Engineer: A loop cysteine, the first of a CxxC motif, marks the site on our target, a thioredoxin family protein from a Gemmatimonadales bacterium.

The target sequence is: MTSRTVEVFIAGCPVCDEAVERVRELICEGCDLQVVDMRTATGRAKATRYGVQRLPTVVVDGMIAACCHQGSVDVGSLRNLGVGSGT

The starting minibinder, 92 residues long, is: SQFERDVRELLRLLRRFVRLMRRRPRSRASVRWLQRQVRRVIRGDDDDGVEDYEATALAMKAMLIEPFGIAAHLVRRFVRLFIRIARHRANQ

Folding the sequences together gives this model.
């Protein structure tokens, strides 16, 4: 099990909320889940630094994950990046 | 005025988008959210900054284009109007 930093970039839409909940259900216990709200200055600064241009977006250890292009979380993609709990 | 024309066009596009969105299952929350954002920007609540509306517009664009399949050029026009109205309210 690998500890990861998982950041979910949002701006409060229902599609964003669904993405956060899917990641929360998937995430390993030791992983650090952060919700990054782009309606805040801190969130916007992070989005610029990582190159986040679409919402919702999941960033794993500083790298944009391809999980969420159409507003749904692709569990397989996140597992391949070591986000999921379990074996 | 330009503000009034922008608001009328934004509302026209909103009605069109809501009609299209309601053809999809499970659209109710997204419709309510979109309507709320439009009302908020037109009213110009004092606790909202332009940057908040810019972030909201990114979420609108993704939601309308991808899960709801609304034509990108219409969504871009809607978002442009939304931001222009937000900037107008910020200058008052």
């Amino acid at each position: 099990m690998t500890s990861r930093t998982v950041e979910v970039f949002i701006a409060g839409c229902p599609v964003c909320d669904e993405a956060v909940e899917r990641v929360r259900e998937l995430i390993c216990e030791g992983c650090d889940l952060q919700v990054v709200d782009m309606r805040t200055a801190t969130g916007r600064a992070k989005a610029t630094r990582y190159g986040v241009q679409r919402l919702p977006t999941v960033v794993v250890d500083g790298m944009i994950a391809a999980c969420c292009h159409q507003g749904s979380v692709d569990v397989g993609s996140l597992r391949n990046l070591g986000v999921g709990s379990g074996t | 005025s330009q503000f009034e024309r922008d608001v009328r066009e934004l509302l026209r596009l909103l009605r069109r988008f809501v009609r299209l969105m309601r053809r999809r299952p499970r659209s109710r929350a997204s419709v309510r959210w979109l309507q709320r954002q439009v009302r908020r920007v037109i009213r110009g609540d004092d606790d909202d900054g332009v940057e908040d509306y810019e972030a909201t517009a990114l979420a609108m664009k993704a939601m309308l284009i991808e899960p709801f399949g609304i034509a990108a050029h219409l969504v871009r026009r809607f978002v442009r109007l939304f931001i222009r109205i937000a900037r107008h309210r910020a200058n008052q």

How do they meet?

Analyst: Every structure and binding effect here is a model's prediction, with no assay behind it. That cysteine is the target's C13. From binder helix 2, W33 covers target G12, C13 and P14 and hydrogen-bonds to the G12 backbone. Binder helix 3 supplies most other contacts.

Engineer: In helix 3, L58 rests against target L55, and A59 against target C13. Any binding benefit from L58V/A59Y?

Analyst: None. It's a predicted liability. The mutant has no reliable bound pose. Tyrosine may crowd the cysteine, or valine may shorten a useful contact, but the pair doesn't separate these effects.

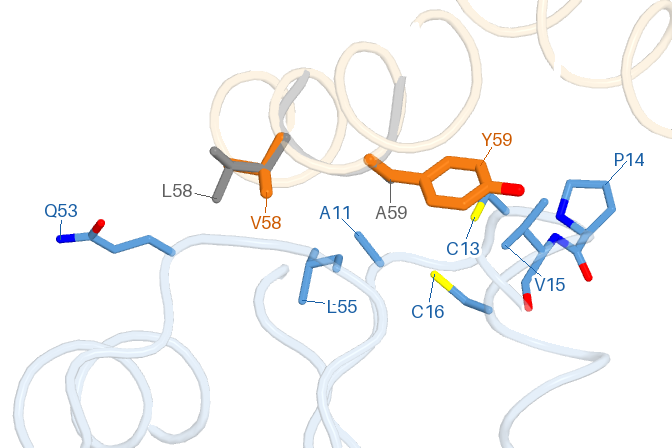
L58V/A59Y is laid onto the earlier pose, with old side chains gray, new ones orange and target residues, including C13 and L55, blue. Dashes in these pictures mark polar contacts in a single prediction; some don't hold up in repeat predictions, and the text doesn't count them.

Engineer: Binder D52, also in helix 3, lies against target R39. Is binding diminished in the D52R mutant?

Analyst: No; it is predicted to be enhanced, and D52R enters the running best. R52 still lies against R39, bringing two positive charges close. Its longer chain may pack well enough to offset that, but the contacts don't really explain the gain.

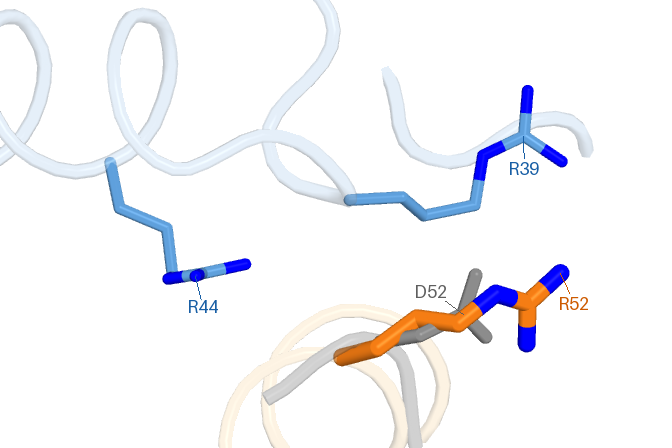
D52R is shown with target R39 and R44.

Engineer: A29 in helix 2 contacts target P14, while A62 in helix 3 just grazes target L55. What's the binding outcome of A29I/A62S?

Analyst: A predicted improvement, and both changes are carried forward. I29 stays on P14, while S62 settles against L55 and hydrogen-bonds to its backbone. Binder L58 also gains target M38 and Q53, and binder A59 gains L55. The small hydroxyl may anchor the helix to this target loop, though this mutant alone can't assign the credit.

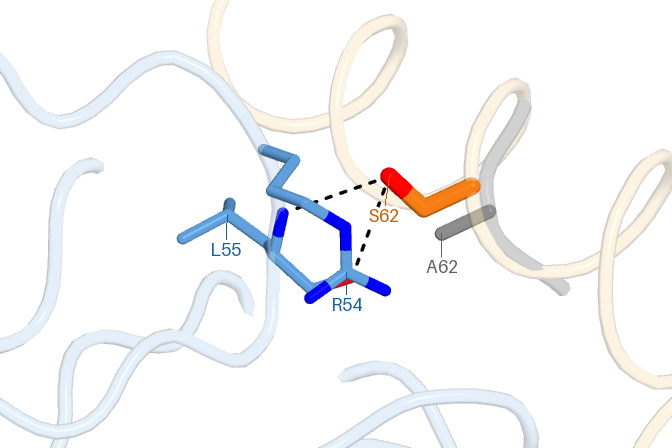
A62S is shown with target R54 and L55.

Engineer: A55 in helix 3 sits against target loop residues M38 and R39. Does A55L help or hurt?

Analyst: It hurts badly in the prediction. No dependable pose emerges, probably because leucine overfills a space suited to a methyl group.

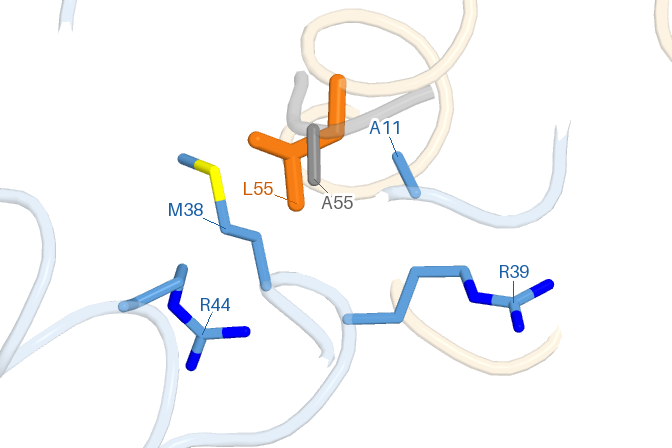
A55L appears among target A11, M38, R39 and R44.

Engineer: Binder A59 now touches both C13 and L55 of the target. Any binding benefit from A59F?

Analyst: None. It's a large predicted liability, with no convincing bound arrangement. The helix seems to approach the cysteine too closely to admit a ring, which would also fit the earlier tyrosine mutant.

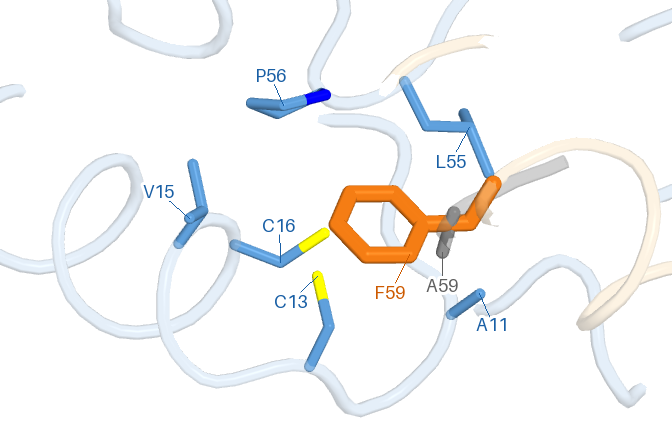
A59F is shown with target residues including C13, C16 and L55.

Engineer: E66 in helix 3 forms a salt bridge with target R54 and leans on target Q70. Is binding diminished in the E66K mutant?

Analyst: Yes, predicted binding is diminished. The bridge is gone, K66 only brushes Q70, and binder A59 loses target L55. Putting a positive charge near R54 likely turns attraction into repulsion.

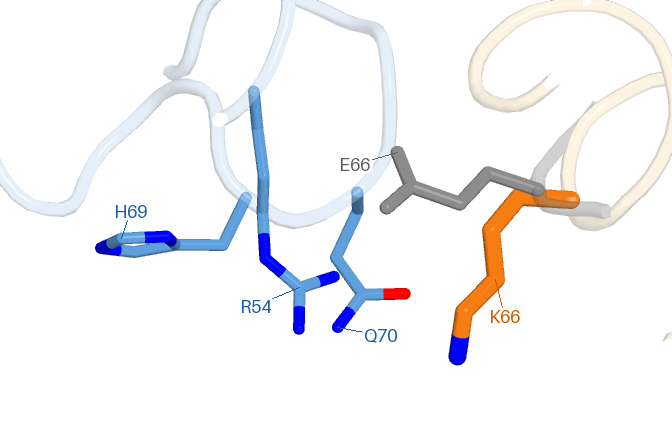
E66K is shown with target R54, H69 and Q70.

Engineer: Back to binder A55, beside target M38 and R39. What's the binding outcome of A55Y?

Analyst: A large predicted reduction. The binder can't be placed with confidence. As with leucine, bulk is the likely problem, and the running best keeps alanine.

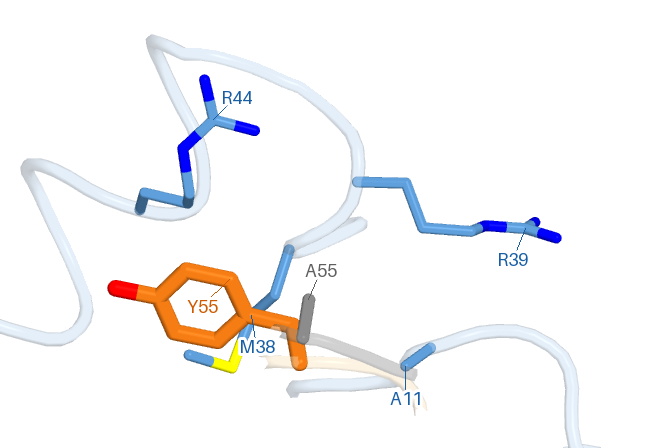
A55Y appears among target A11, M38, R39 and R44.

Engineer: E66H swaps the binder's glutamate, which meets target R54 and Q70, for a mostly neutral ring. Does it help or hurt?

Analyst: It hurts predicted binding. H66 hydrogen-bonds to R54 and the Q70 backbone, and touches target Q70 and G71. These contacts apparently don't make up for the lost charge pair.

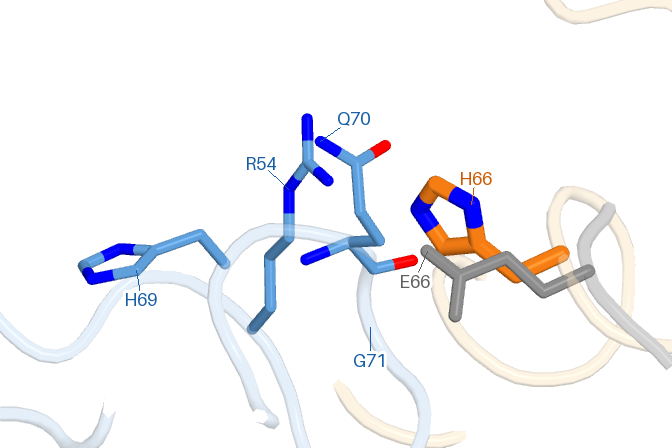
E66H is shown with target R54, H69, Q70 and G71.

Engineer: Binder A59 contacts target C13 and L55, and P67, further along helix 3, skims target V15. Any binding benefit from A59W/P67L?

Analyst: None. It's a severe liability in the model, leaving no trustworthy pose. Given A59F, I suspect the tryptophan, but the leucine's own effect is unknown.

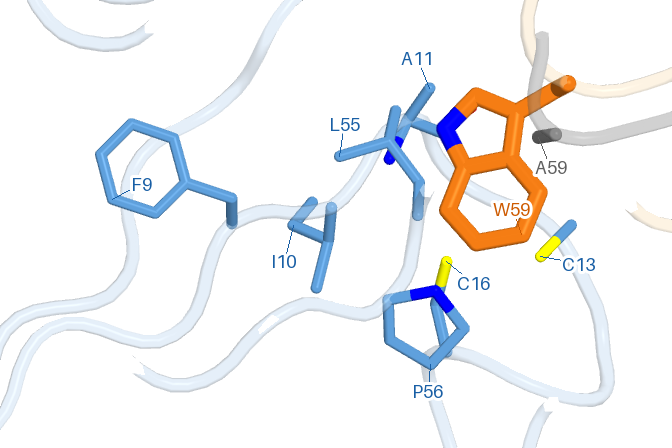
A59W is shown with target residues including A11, C13, C16 and L55.

Engineer: P67R changes only that proline, with its faint touch on target V15. Is binding diminished in this mutant?

Analyst: No; computed binding is enhanced, and P67R joins the running best. R67 lies along V15, forms a salt bridge with target E18 and hydrogen-bonds to the backbone of target G71. Arginine seems to suit this spot because its long stem covers a nonpolar side chain while its charged tip reaches polar partners.

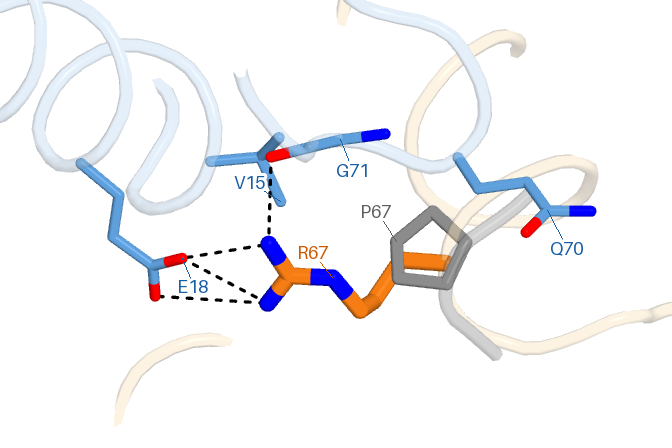
P67R is shown with target V15, E18, Q70 and G71.

Engineer: R28 in helix 2 has no lasting contact with the target, while binder S62 touches target L55 and bonds to its backbone. What's the binding outcome of R28E/S62T?

Analyst: A predicted reduction. E28 makes no stable contact either, and T62 keeps both interactions with L55. The contacts don't explain the loss, and either change could be responsible.

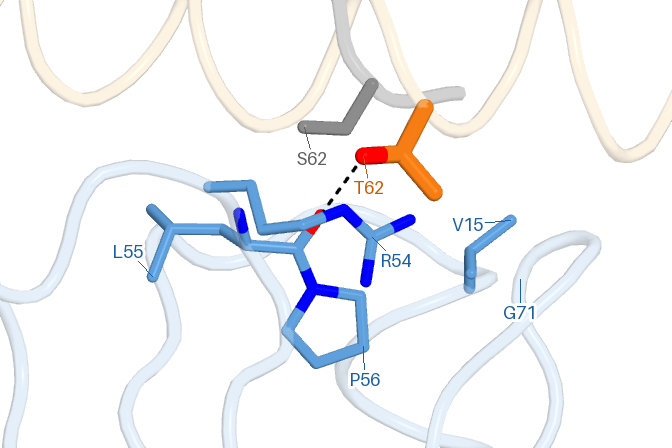
S62T, from the double mutant, is shown with target residues including R54, L55 and P56.

Engineer: Binder I29 rests on target P14, and I29A restores the starting residue. Does it help or hurt?

Analyst: Neither, by the prediction, so the running best keeps I29. Alanine still reaches P14. The extra bulk seems dispensable, which suggests that A62S drives the gain from A29I/A62S.

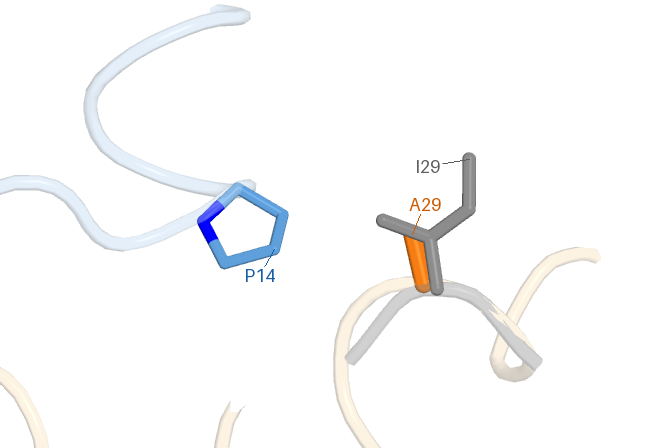
I29A is shown beside target P14.

Engineer: D48 sits in a binder loop with no consistent target partner. Any binding benefit from D48A?

Analyst: No benefit and no harm are predicted, and D48 stays. Alanine finds no partner either, so the position probably lies outside the interface.

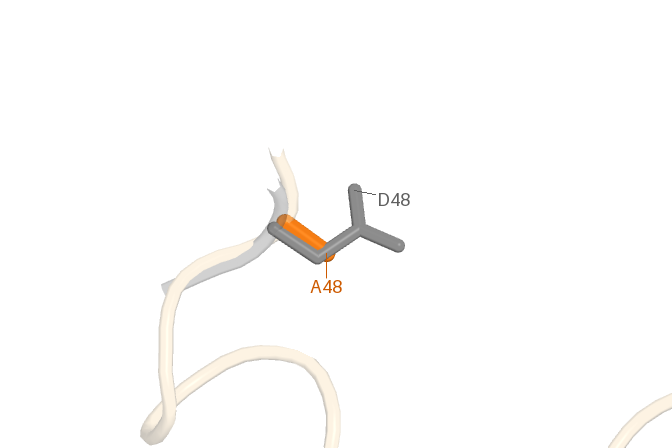
D48A is shown with no target residue near enough to draw.

Engineer: Binder E66 still pairs with target R54 and touches Q70. Is binding diminished in the E66P mutant?

Analyst: Yes, sharply diminished in the model. P66 keeps the Q70 contact but has no salt bridge, and binder A59 loses target L55. Besides removing the charge, proline may distort the helix, since it lacks a backbone hydrogen-bond donor.

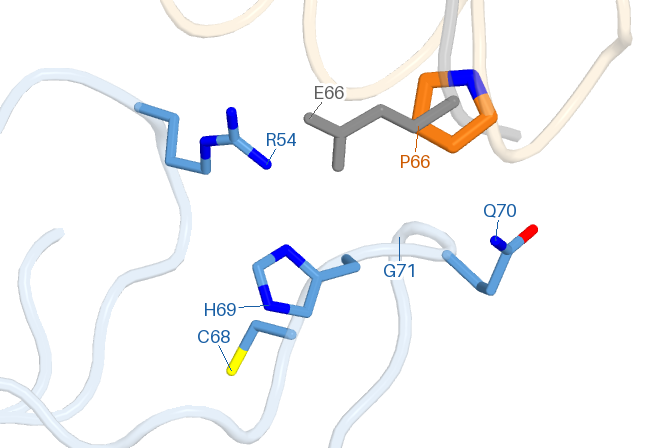
E66P is shown with target residues including R54, H69 and Q70.

Engineer: A59V is a modest enlargement of the binder alanine facing target C13 and L55. What's the binding outcome?

Analyst: A large computed reduction. V59 touches target A11 and C16 as well as C13 and L55. Elsewhere, though, binder W33, L58 and S62 lose their packing against target G12, R54 and L55, respectively. Even valine appears to wedge the surfaces apart, gaining local contacts at its neighbors' expense.

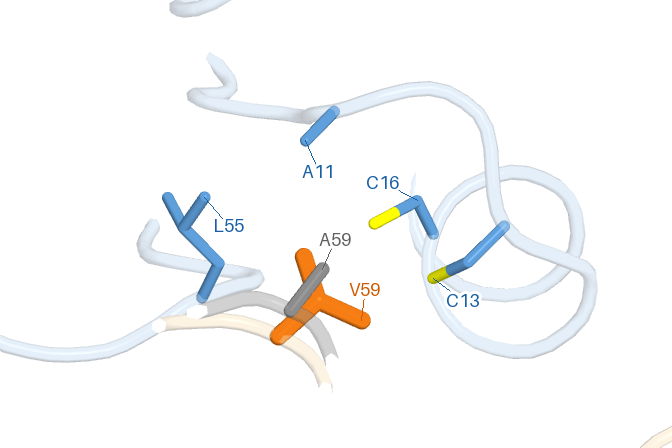
A59V appears among target A11, C13, C16 and L55.

Engineer: Binder S62 nestles against target L55 and hydrogen-bonds to its backbone. Does S62T alone help or hurt?

Analyst: It hurts modelled binding. T62 preserves both interactions, but binder L58 loses contact with target R54. The added methyl may nudge the helix, although that lost contact doesn't appear with R28E/S62T. Threonine could account for that pair's decline without any contribution from R28E.

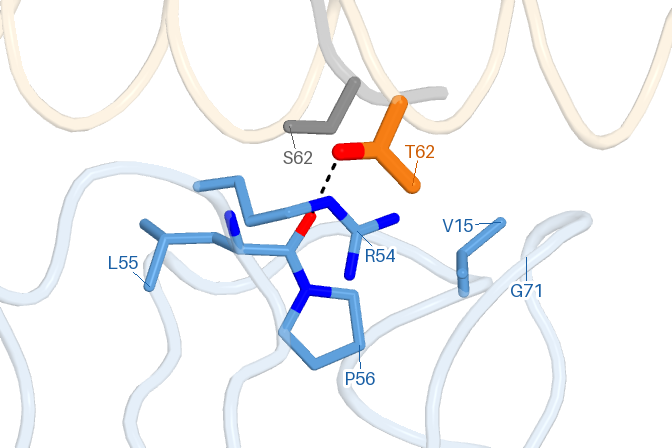
S62T alone is shown with target residues including R54, L55 and P56.

Engineer: Which design comes out best overall?

Analyst: The one carrying A29I/D52R/A62S/P67R. It is predicted to bind far better than the start, and its interface is modelled with confidence.

Its sequence is: SQFERDVRELLRLLRRFVRLMRRRPRSRISVRWLQRQVRRVIRGDDDDGVERYEATALAMKSMLIERFGIAAHLVRRFVRLFIRIARHRANQ

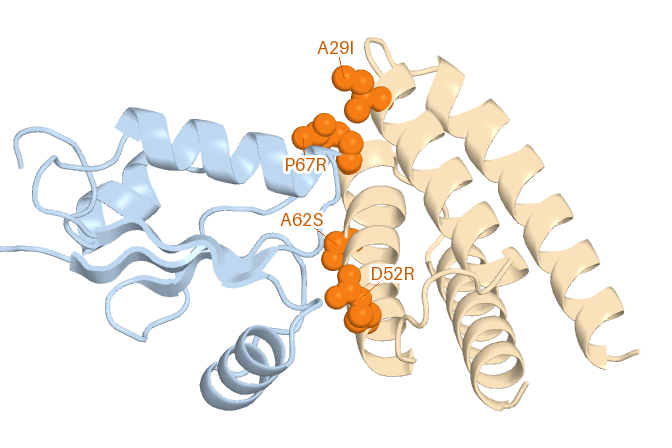
The whole final complex is shown with the target pale blue, the binder pale orange and side chains that differ from the start as orange spheres.

Engineer: So what does this target want from a binder?

Analyst: The predictions favor a helix that lies very close to the target's loops. That means alanine at binder position 55, facing target M38 and R39, and at 59, facing target C13 and L55. Around them, binder W33 covers the cysteine loop, L58 spans target M38 and Q53 through L55, M63 meets target V15, and E51 meets target R44. None of those four is varied alone, so their importance is inferred from structure.

For polar contacts, the predictions favor serine at binder position 62 for the target's L55 backbone, glutamate at 66 for target R54, and arginine at 67 for target V15, E18 and G71. Arginine also beats aspartate at binder position 52, for unclear reasons, while 29 accepts alanine or isoleucine. They argue against larger side chains at 55 or 59, threonine at 62, and giving up the negative charge at 66, especially for proline.